Mutational series of an antibody Fv against a bacterial DUF2132 domain-containing protein

The Fv covered a surface of its target, a bacterial DUF2132 domain-containing protein, that was built from both helices and loops. One part mixed acidic, basic and aliphatic side chains, and the other presented aromatic rings beside an arginine.

Target sequence: MPGEQPNNPLHGVTLKAMLTELVERRGWEQLASRIDIRCFRIDPSISSALKFLRRTDWARVKLERLYLADLRRRRRRDEGGSSGASSDARPLSP

Starting design: VH: QITLKESGPTLVKPTQTLTLTCTFSGFSLSTSGVGISWIRQPPGKALEWLALIWDNGGSANNPSLKSRLTVTKDTSKNQVVLTMTNMDPVDTATYYCARAYNNQGLDYWGQGTLVTVSS VL: DIQMTQSPSSLSTSVGDRVTITCRASQGISIMLAWYQQKPGKAPKLLIYEASNLQSGVASRFSGSGSGTDFTFTISSLQPEDVATYFCQQGVTSRATFGQGTKLEIK

Modelled complex:
Amino acid sequence: MPGEQPNNPLHGVTLKAMLTELVERRGWEQLASRIDIRCFRIDPSISSALKFLRRTDWARVKLERLYLADLRRRRRRDEGGSSGASSDARPLSP
Amino acid sequence: QITLKESGPTLVKPTQTLTLTCTFSGFSLSTSGVGISWIRQPPGKALEWLALIWDNGGSANNPSLKSRLTVTKDTSKNQVVLTMTNMDPVDTATYYCARAYNNQGLDYWGQGTLVTVSS
Amino acid sequence: DIQMTQSPSSLSTSVGDRVTITCRASQGISIMLAWYQQKPGKAPKLLIYEASNLQSGVASRFSGSGSGTDFTFTISSLQPEDVATYFCQQGVTSRATFGQGTKLEIK
């Protein structure tokens, strides 16, 4: 794992896993609107995108930031719904 | 057989809107990975990218000109249209359309059309 | 924005000489770089894509290399018909950013 550290929030998360989850949750089109990289727009695939990301630090950093932001957003939603609700509370909006 | 041709006015007055049409043949904009790019070149100067529209309708405009540029497509007519508002003499240039295909750069270009902006 | 800087801006050399033009990207672009030739009064012509792939119909004396931020375009033996301006262009983002061009002349 590149950049491995005990307190790294990406510890144990491969680039492939991160990209796959982002593509599954957002789709290529939405991902491309957040990160302007042509291989996300033009005939995109996990394989071609990984090839580019492994060689391009700034692009990988943008992907990691987006992944972490999505993870934090999900955790805030879960915590907000749990901590701010009565016994029958429904999910909060993001 | 792949050809592109720019058409539209060659003389416009300051503040007018320029509308250019790229008509192409030998390929379809419905093909995955295909796009049309607009590029201009002031006389004796470097190439400047203006806009790009892809097969899926996604588009991008040059950020320094983005409020002035609109790019649209009509896939059934094999046409892409560039509209540029508030023309100024500094916009005098040869305007090109070119095909973008995957990672192969701009592989086919139109002959270009010189647009002069003057009173 | 990814900016592309070419060097030199102009070059004058002799027929038969080896010509080298460089292009530097402000950010990593992997191998997503194209080279174009533009003769006076003509549209640009794609010579090389993905840094080193020769476009079909382009003479073998033209070549390219590099990855990341530093790229090189080479004419192994300059011919009279190679008098032109040469541009590099990054293909990583939607914006097709061009270098400022290198004007090549014969002494």
């Amino acid at each position: 794992m590149p950049g491995e550290q005990p307190n790294n929030p990406l510890h144990g998360v491969t680039l492939k896993a991160m990209l796959t989850e982002l593509v599954e949750r957002r789709g290529w089109e939405q991902l491309a609107s957040r990160i302007d990289i042509r291989c996300f727009r033009i005939d995109p695939s996990i394989s071609s995108a990984l090839k580019f990301l492994r060689r391009t630090d700034w692009a990988r950093v943008k992907l990691e930031r987006l992944y972490l932001a999505d993870l934090r957003r999900r955790r805030r939603r879960d915590e907000g719904g749990s901590s701010g609700a009565s016994s029958d509370a429904r999910p909060l909006s993001p | 057989q792949i050809t592109l041709k720019e058409s539209g006015p060659t003389l416009v007055k300051p503040t007018q809107t320029l509308t250019l049409t790229c008509t192409f043949s030998g390929f379809s904009l419905s093909t995955s990975g295909v796009g049309i790019s607009w590029i201009r070149q002031p006389p004796g100067k470097a190439l400047e990218w203006l806009a790009l529209i892809w097969d899926n309708g996604g588009s991008a405009n040059n950020p320094s000109l983005k409020s002035r540029l609109t790019v649209t497509k009509d896939t059934s007519k094999n046409q892409v249209v560039l509209t540029m508002t508030n023309m100024d003499p500094v916009d005098t240039a040869t305007y090109y359309c070119a095909r973008a295909y995957n990672n192969q750069g701009l592989d086919y270009w139109g002959q270009g059309t010189l647009v002069t902006v003057s009173s | 924005d990814i900016q592309m800087t070419q060097s030199p801006s102009s070059l004058s050399t002799s027929v038969g000489d080896r010509v080298t033009i460089t292009c530097r990207a402000s950010q990593g672009i992997s191998i997503m770089l194209a080279w174009y030739q533009q003769k006076p009064g003509k549209a640009p012509k794609l010579l090389i894509y993905e840094a080193s792939n020769l476009q079909s119909g382009v003479a073998s004396r033209f070549s390219g290399s590099g990855s990341g931020t530093d790229f090189t375009f080479t004419i192994s033996s300059l011919q009279p018909e190679d008098v032109a301006t040469y541009f590099c262009q990054q293909g990583v983002t939607s914006r097709a950013t061009f270098g400022q061009g290198t004007k090549l002349e014969i002494k």

All structures and binding outcomes were computational predictions, and none was measured. Residues are numbered sequentially along each chain, not by an antibody scheme. Binder residues carry the prefix VH or VL, and residues without a prefix belong to the target.

In the starting model, CDR-L3 ran alongside Asp36 and Arg38, CDR-L1 lay over Phe52 and Trp58, and CDR-H2 rested against Arg41 and Ile42. Each variant was made from, and compared with, the best design so far, termed the template.

1. VH N102K replaced a CDR-H3 asparagine that only grazed Ile42 and Asp43. Predicted affinity improved, and the variant became the template. The lysine formed a salt bridge with Asp43 and a backbone hydrogen bond to Arg38, while VH Ser32 gained a hydrogen bond to Asp43. A longer, positively charged side chain probably engaged a carboxylate that asparagine could scarcely reach.

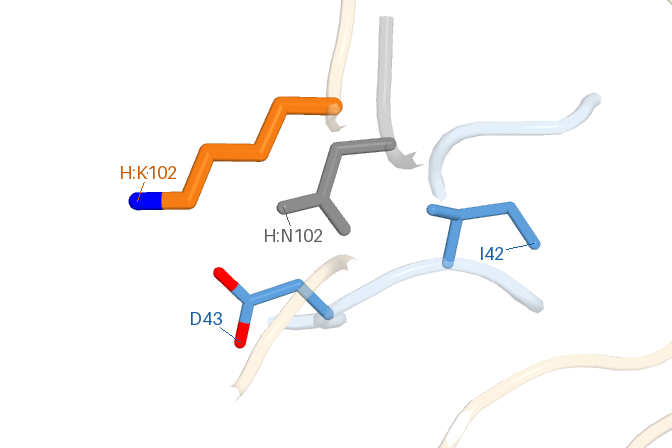
VH N102K is shown with the old side chain in gray, the new one in orange, and target residues Ile42 and Asp43 in blue. Here and below, any dashes link polar atoms that lie close in one sampled model; a bond that most other predictions lack is treated as absent in the text.

2. VL T93K altered a CDR-L3 threonine in marginal contact with Asp36, Arg38 and Trp58. Computed binding moved sharply downward, and the template was kept. No reliable bound arrangement emerged, so new contacts could not be assigned. A long cationic side chain may have crowded the loop or been repelled by Arg38.

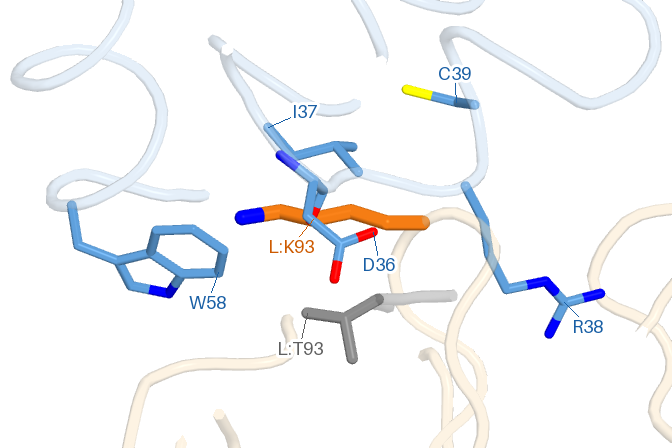
VL T93K is overlaid on the template's pose, near Asp36, Arg38 and Trp58.

3. VH W54Y exchanged the CDR-H2 tryptophan that rested on Ile42. The mutation left the Fv an about equally good predicted binder and was not carried forward. Tyrosine lay against both Arg41 and Ile42, while the hydrogen bond from VH Ser32 to Asp43 disappeared. Either aromatic ring seemed able to cover this patch.

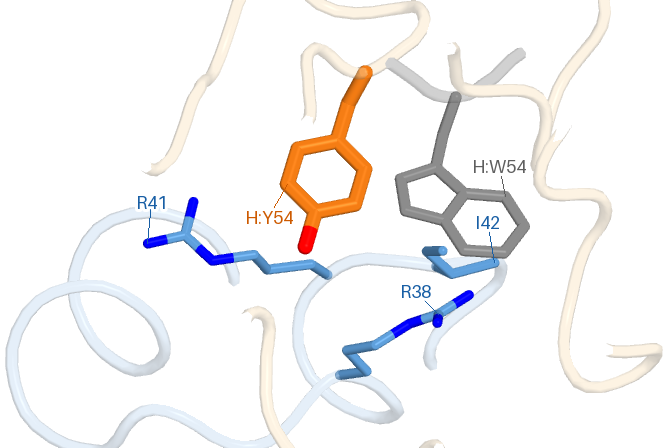
VH W54Y is shown with Arg38, Arg41 and Ile42.

4. VL G28M + VL T93W changed a CDR-L1 glycine with a backbone hydrogen bond to Trp58, along with the threonine that skirted Asp36, Arg38 and Trp58. Compared with the template, the variant showed a large loss of predicted affinity and was dropped. It could not be placed confidently on the target. Added bulk may have displaced either loop, but the two effects could not be separated.

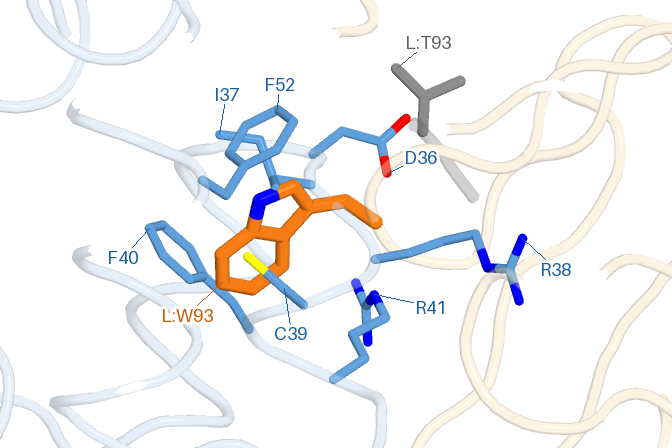
VL T93W is overlaid on the template's pose, among residues including Asp36, Arg38 and Phe52.

5. VL S94R removed a CDR-L3 serine that hydrogen-bonded to Asp36 through both backbone and side chain. The modelled consequence for complex formation was a large loss, and the serine was retained. The binding geometry was uncertain. Although arginine complements aspartate in charge, it was probably too long to reproduce the close-range bonding of a small hydroxyl group, and it brought positive charge near Arg38 and Arg41.

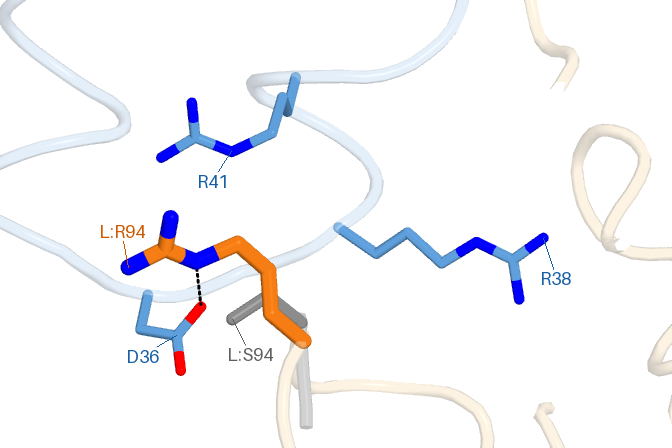
VL S94R is shown with Asp36, Arg38 and Arg41.

6. VH S59Q + VL T93Y + VL S94W replaced a CDR-H2 serine that brushed Arg41, the lightly engaged CDR-L3 threonine, and the serine bonded to Asp36. Predicted affinity was severely compromised, and the template stood. No dependable complex was obtained. Both VL positions had already proved sensitive on their own, so adjacent aromatic rings there were a plausible cause, although the contribution of VH Gln59 was unknown.

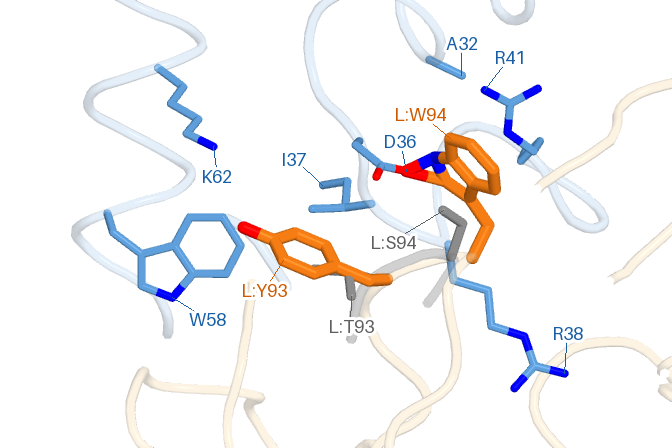
VL T93Y + VL S94W is shown with residues including Asp36, Arg38, Arg41 and Trp58.

7. VL V92M lengthened a CDR-L3 valine that sat against Phe52 and Trp58 and shared a main-chain hydrogen bond with the backbone of Arg38. The direction of computed binding was downward, and valine was kept. Methionine preserved these interactions and also reached Ile37, so the contacts did not explain the decline. Possibly the compact, β-branched valine held the loop in shape better than a flexible chain did.

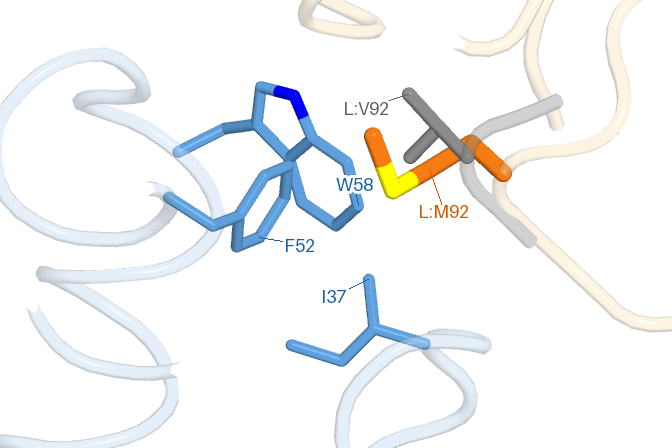
VL V92M is shown with Ile37, Phe52 and Trp58.

8. VL T93Q put a neutral amide in place of the threonine at the fringe of Asp36, Arg38 and Trp58. It left the Fv a much weaker predicted binder and was discarded. The model gave no trustworthy placement. Because glutamine, like lysine, was strongly disfavored, charge alone was an unlikely explanation. A need for a short or β-branched residue would fit all the substitutions made here.

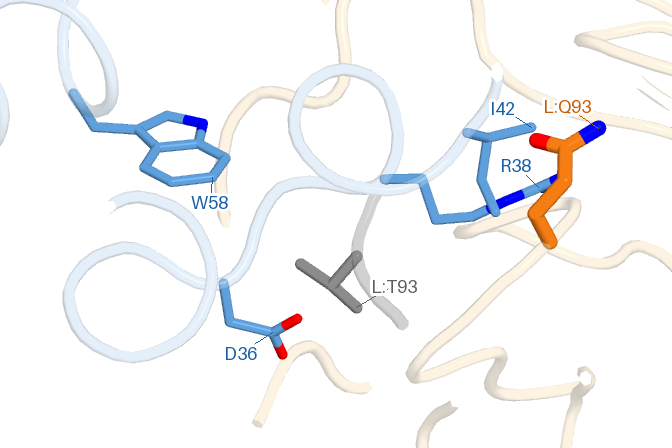
VL T93Q is overlaid on the template's pose, with Asp36, Arg38, Ile42 and Trp58.

9. VL V92D substituted aspartate for the valine that met Phe52, Trp58 and the Arg38 backbone. Relative to the template, the variant showed a large loss of computed affinity and was not kept. Its position on the target was unresolved. Pressing a carboxylate against aromatic rings would be expected to strip it of water with little compensation.

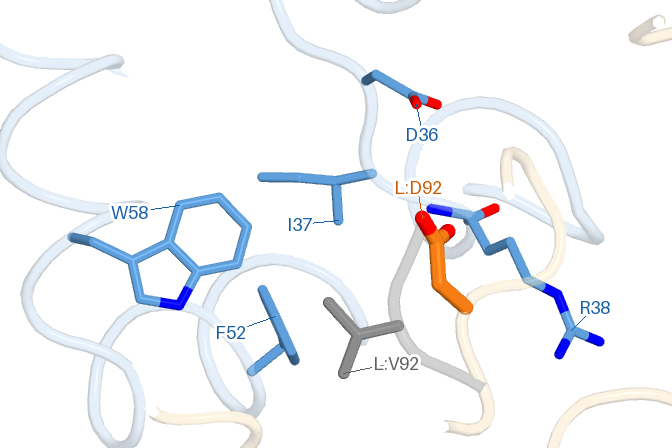
VL V92D is overlaid on the template's pose, near Ile37, Arg38, Phe52 and Trp58.

10. VL Q27M + VL S30D + VL A96F changed a CDR-L1 glutamine lying on Trp58, a CDR-L1 serine that grazed Arg55 and Thr56, and a CDR-L3 alanine with no persistent target contact. The predicted consequence for complex formation was a gain, and all three mutations entered the template. VL Met27 stayed on Trp58, VL Asp30 contacted Phe52 and formed a salt bridge with Arg55, and VL Phe96 leaned against Arg38. Elsewhere, VH Lys102 settled onto Ile42, while VH Ser32 lost its bond to Asp43 and VL Val92 its contact with Trp58. Charge pairing and added nonpolar contact may both have helped, but no mutation could be credited individually.

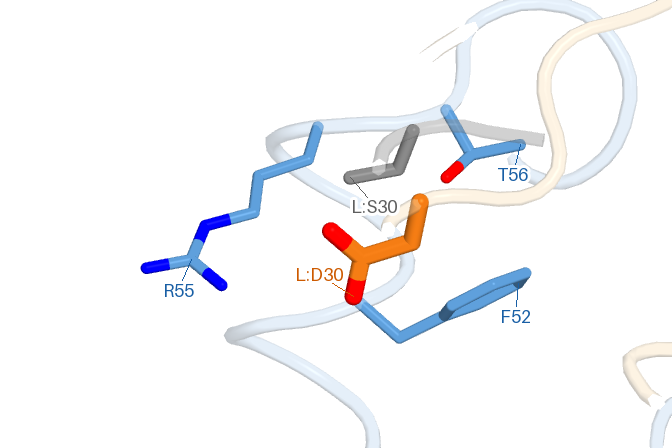
VL S30D is shown with Phe52, Arg55 and Thr56.

11. VH K102W + VH N103I + VL T93R replaced the lysine that engaged Arg38, Ile42 and Asp43, the neighboring CDR-H3 asparagine hydrogen-bonded to Arg38, and the threonine bordering Asp36, Arg38 and Trp58. Modelled affinity was heavily compromised, and the template was unchanged. No well-defined complex resulted. Loss of polar CDR-H3 interactions and another long side chain at VL position 93 could each have contributed.

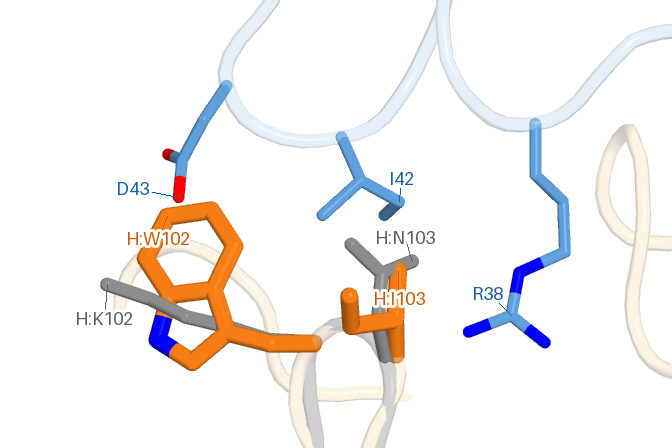
VH K102W + VH N103I is overlaid on the template's pose, with Arg38, Ile42 and Asp43.

12. VL V92H introduced an imidazole where valine touched Phe52 and paired with the Arg38 backbone. Predicted binding went steeply downward, and valine again remained. Contacts could not be read with confidence. Together with the methionine and aspartate variants, this suggested a snug nonpolar site that tolerated extra length poorly and polarity still less.

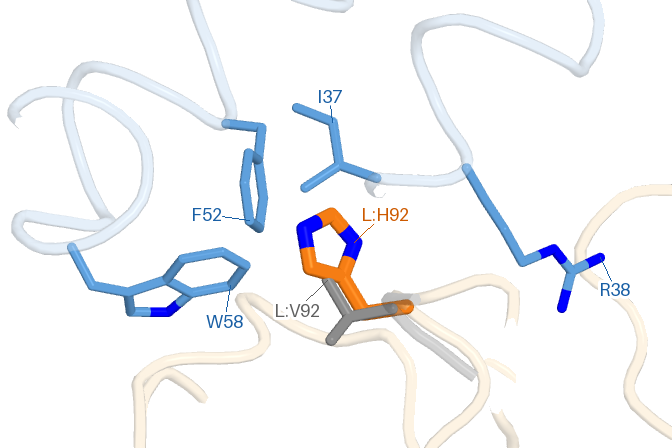
VL V92H is shown with Ile37, Arg38, Phe52 and Trp58.

13. VH W54H + VL D30W + VL V92E altered the tryptophan on Ile42, the aspartate paired with Arg55, and the valine against Phe52. The combination left a far weaker binder in the prediction and was set aside. No convincing binding mode was found. A carboxylate at VL position 92 was a likely liability, given the aspartate result, but this variant did not isolate it.

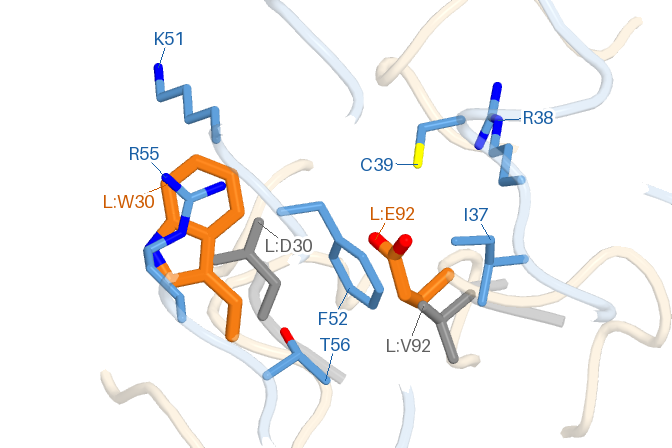
VL D30W + VL V92E is shown with residues including Ile37, Arg38, Phe52 and Arg55.

14. VH S59E + VH K102W replaced a CDR-H2 serine, by now without stable target contact, and the lysine salt-bridged to Asp43. In comparison with the template, predicted affinity fell greatly, and the variant was dropped. VH Trp102 kept the backbone hydrogen bond to Arg38 and the contacts with Ile42 and Asp43, but could not form the salt bridge. VH Glu59 made no lasting contact, and VH Trp54 gained one with Arg38. The missing charge pair was the most evident candidate for the loss.

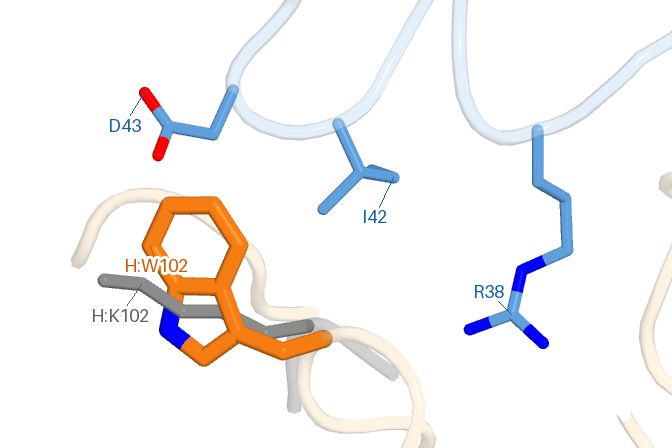
VH K102W is shown with Arg38, Ile42 and Asp43.

15. VH S59E changed the same unengaged serine alone. It made essentially no difference to computed complex formation and was not adopted. The glutamate again found no steady partner, and VH Trp54 again touched Arg38. This pointed to VH K102W as the source of the preceding loss, and suggested that aromatic bulk could not substitute for a positive charge facing Asp43.

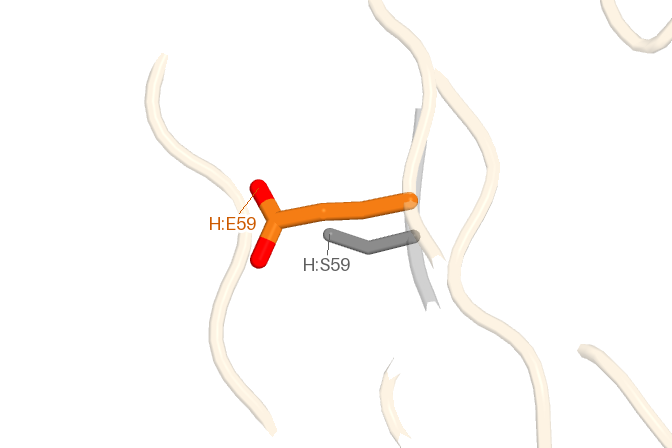
VH S59E is shown, with no target residue close enough to be drawn.

16. VL D30W replaced the CDR-L1 aspartate that contacted Phe52 and paired with Arg55. Predicted affinity was essentially unaltered, and aspartate stayed in the template. Tryptophan spread across Lys51, Phe52 and Arg55. VH Ser32 regained its bond to Asp43 and VL Val92 its contact with Trp58, while VH Lys102 lost contact with Ile42. Broader packing apparently offset the lost salt bridge.

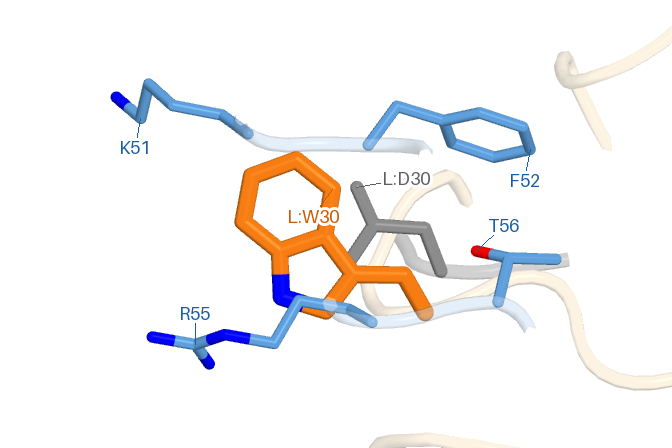
VL D30W is shown with Lys51, Phe52, Arg55 and Thr56.

17. VH W54Y + VL G91D changed the tryptophan on Ile42 and a CDR-L3 glycine with a backbone hydrogen bond to Arg38. Computed binding moved upward, and both mutations were kept. VL Asp91 retained the backbone bond and added a salt bridge with Arg38. VH Tyr54 hydrogen-bonded to the same arginine and lay against Arg41, and VL Arg95 gained a backbone hydrogen bond to Asp36. Fuller engagement of Arg38 probably underlay the gain. VH W54Y had been neutral on an earlier template, but VL G91D was never tested alone, so the two may have cooperated.

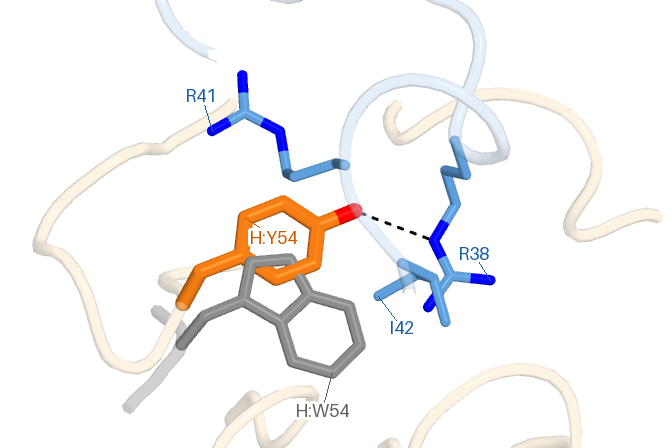
VH W54Y is shown beside Arg38, Arg41 and Ile42.

Variant 17 was the best design overall, with a confidently modelled interface and far better predicted binding than the start. It carried VH W54Y + VH N102K + VL Q27M + VL S30D + VL G91D + VL A96F.

Final design: VH: QITLKESGPTLVKPTQTLTLTCTFSGFSLSTSGVGISWIRQPPGKALEWLALIYDNGGSANNPSLKSRLTVTKDTSKNQVVLTMTNMDPVDTATYYCARAYKNQGLDYWGQGTLVTVSS VL: DIQMTQSPSSLSTSVGDRVTITCRASMGIDIMLAWYQQKPGKAPKLLIYEASNLQSGVASRFSGSGSGTDFTFTISSLQPEDVATYFCQQDVTSRFTFGQGTKLEIK

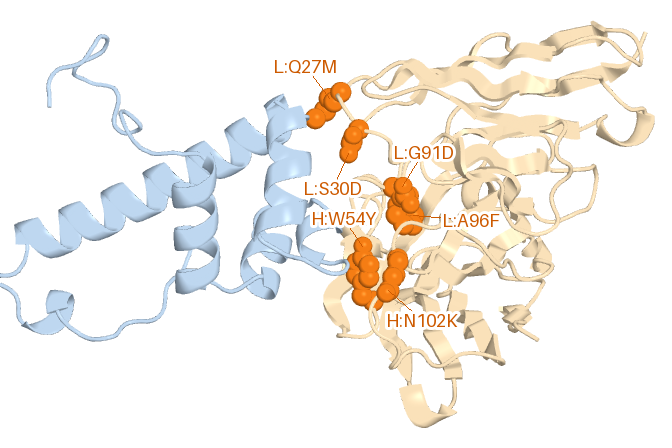
The final complex is shown with the target in pale blue, the Fv in pale orange, and side chains that differ from the start as orange spheres.

Overall, the predictions favored a binder that surrounded Arg38 and answered the charge of Asp43. In the best design, Arg38 met a carboxylate at VL 91, a tyrosine at VH 54, an aromatic ring at VL 96 and backbone hydrogen bonds from both CDR3 loops, although those side chains were adopted only in combinations. Asp43 was best served by lysine at VH 102. Along CDR-L3, the models preferred small residues: nonpolar VL Val92 against Phe52, VL Thr93 beside Asp36, and VL Ser94 hydrogen-bonded to it. Trp58 was met by VL Met27 and the backbone of VL Gly28.

The predictions allowed more freedom at VL 30 (aspartate or tryptophan), VH 54 (tryptophan or tyrosine) and VH 59 (serine or glutamate). They argued against removing the positive charge at VH 102, placing polar or longer residues at VL 92, and enlarging VL 93 or VL 94, even where the original contact looked slight or the new charge looked complementary.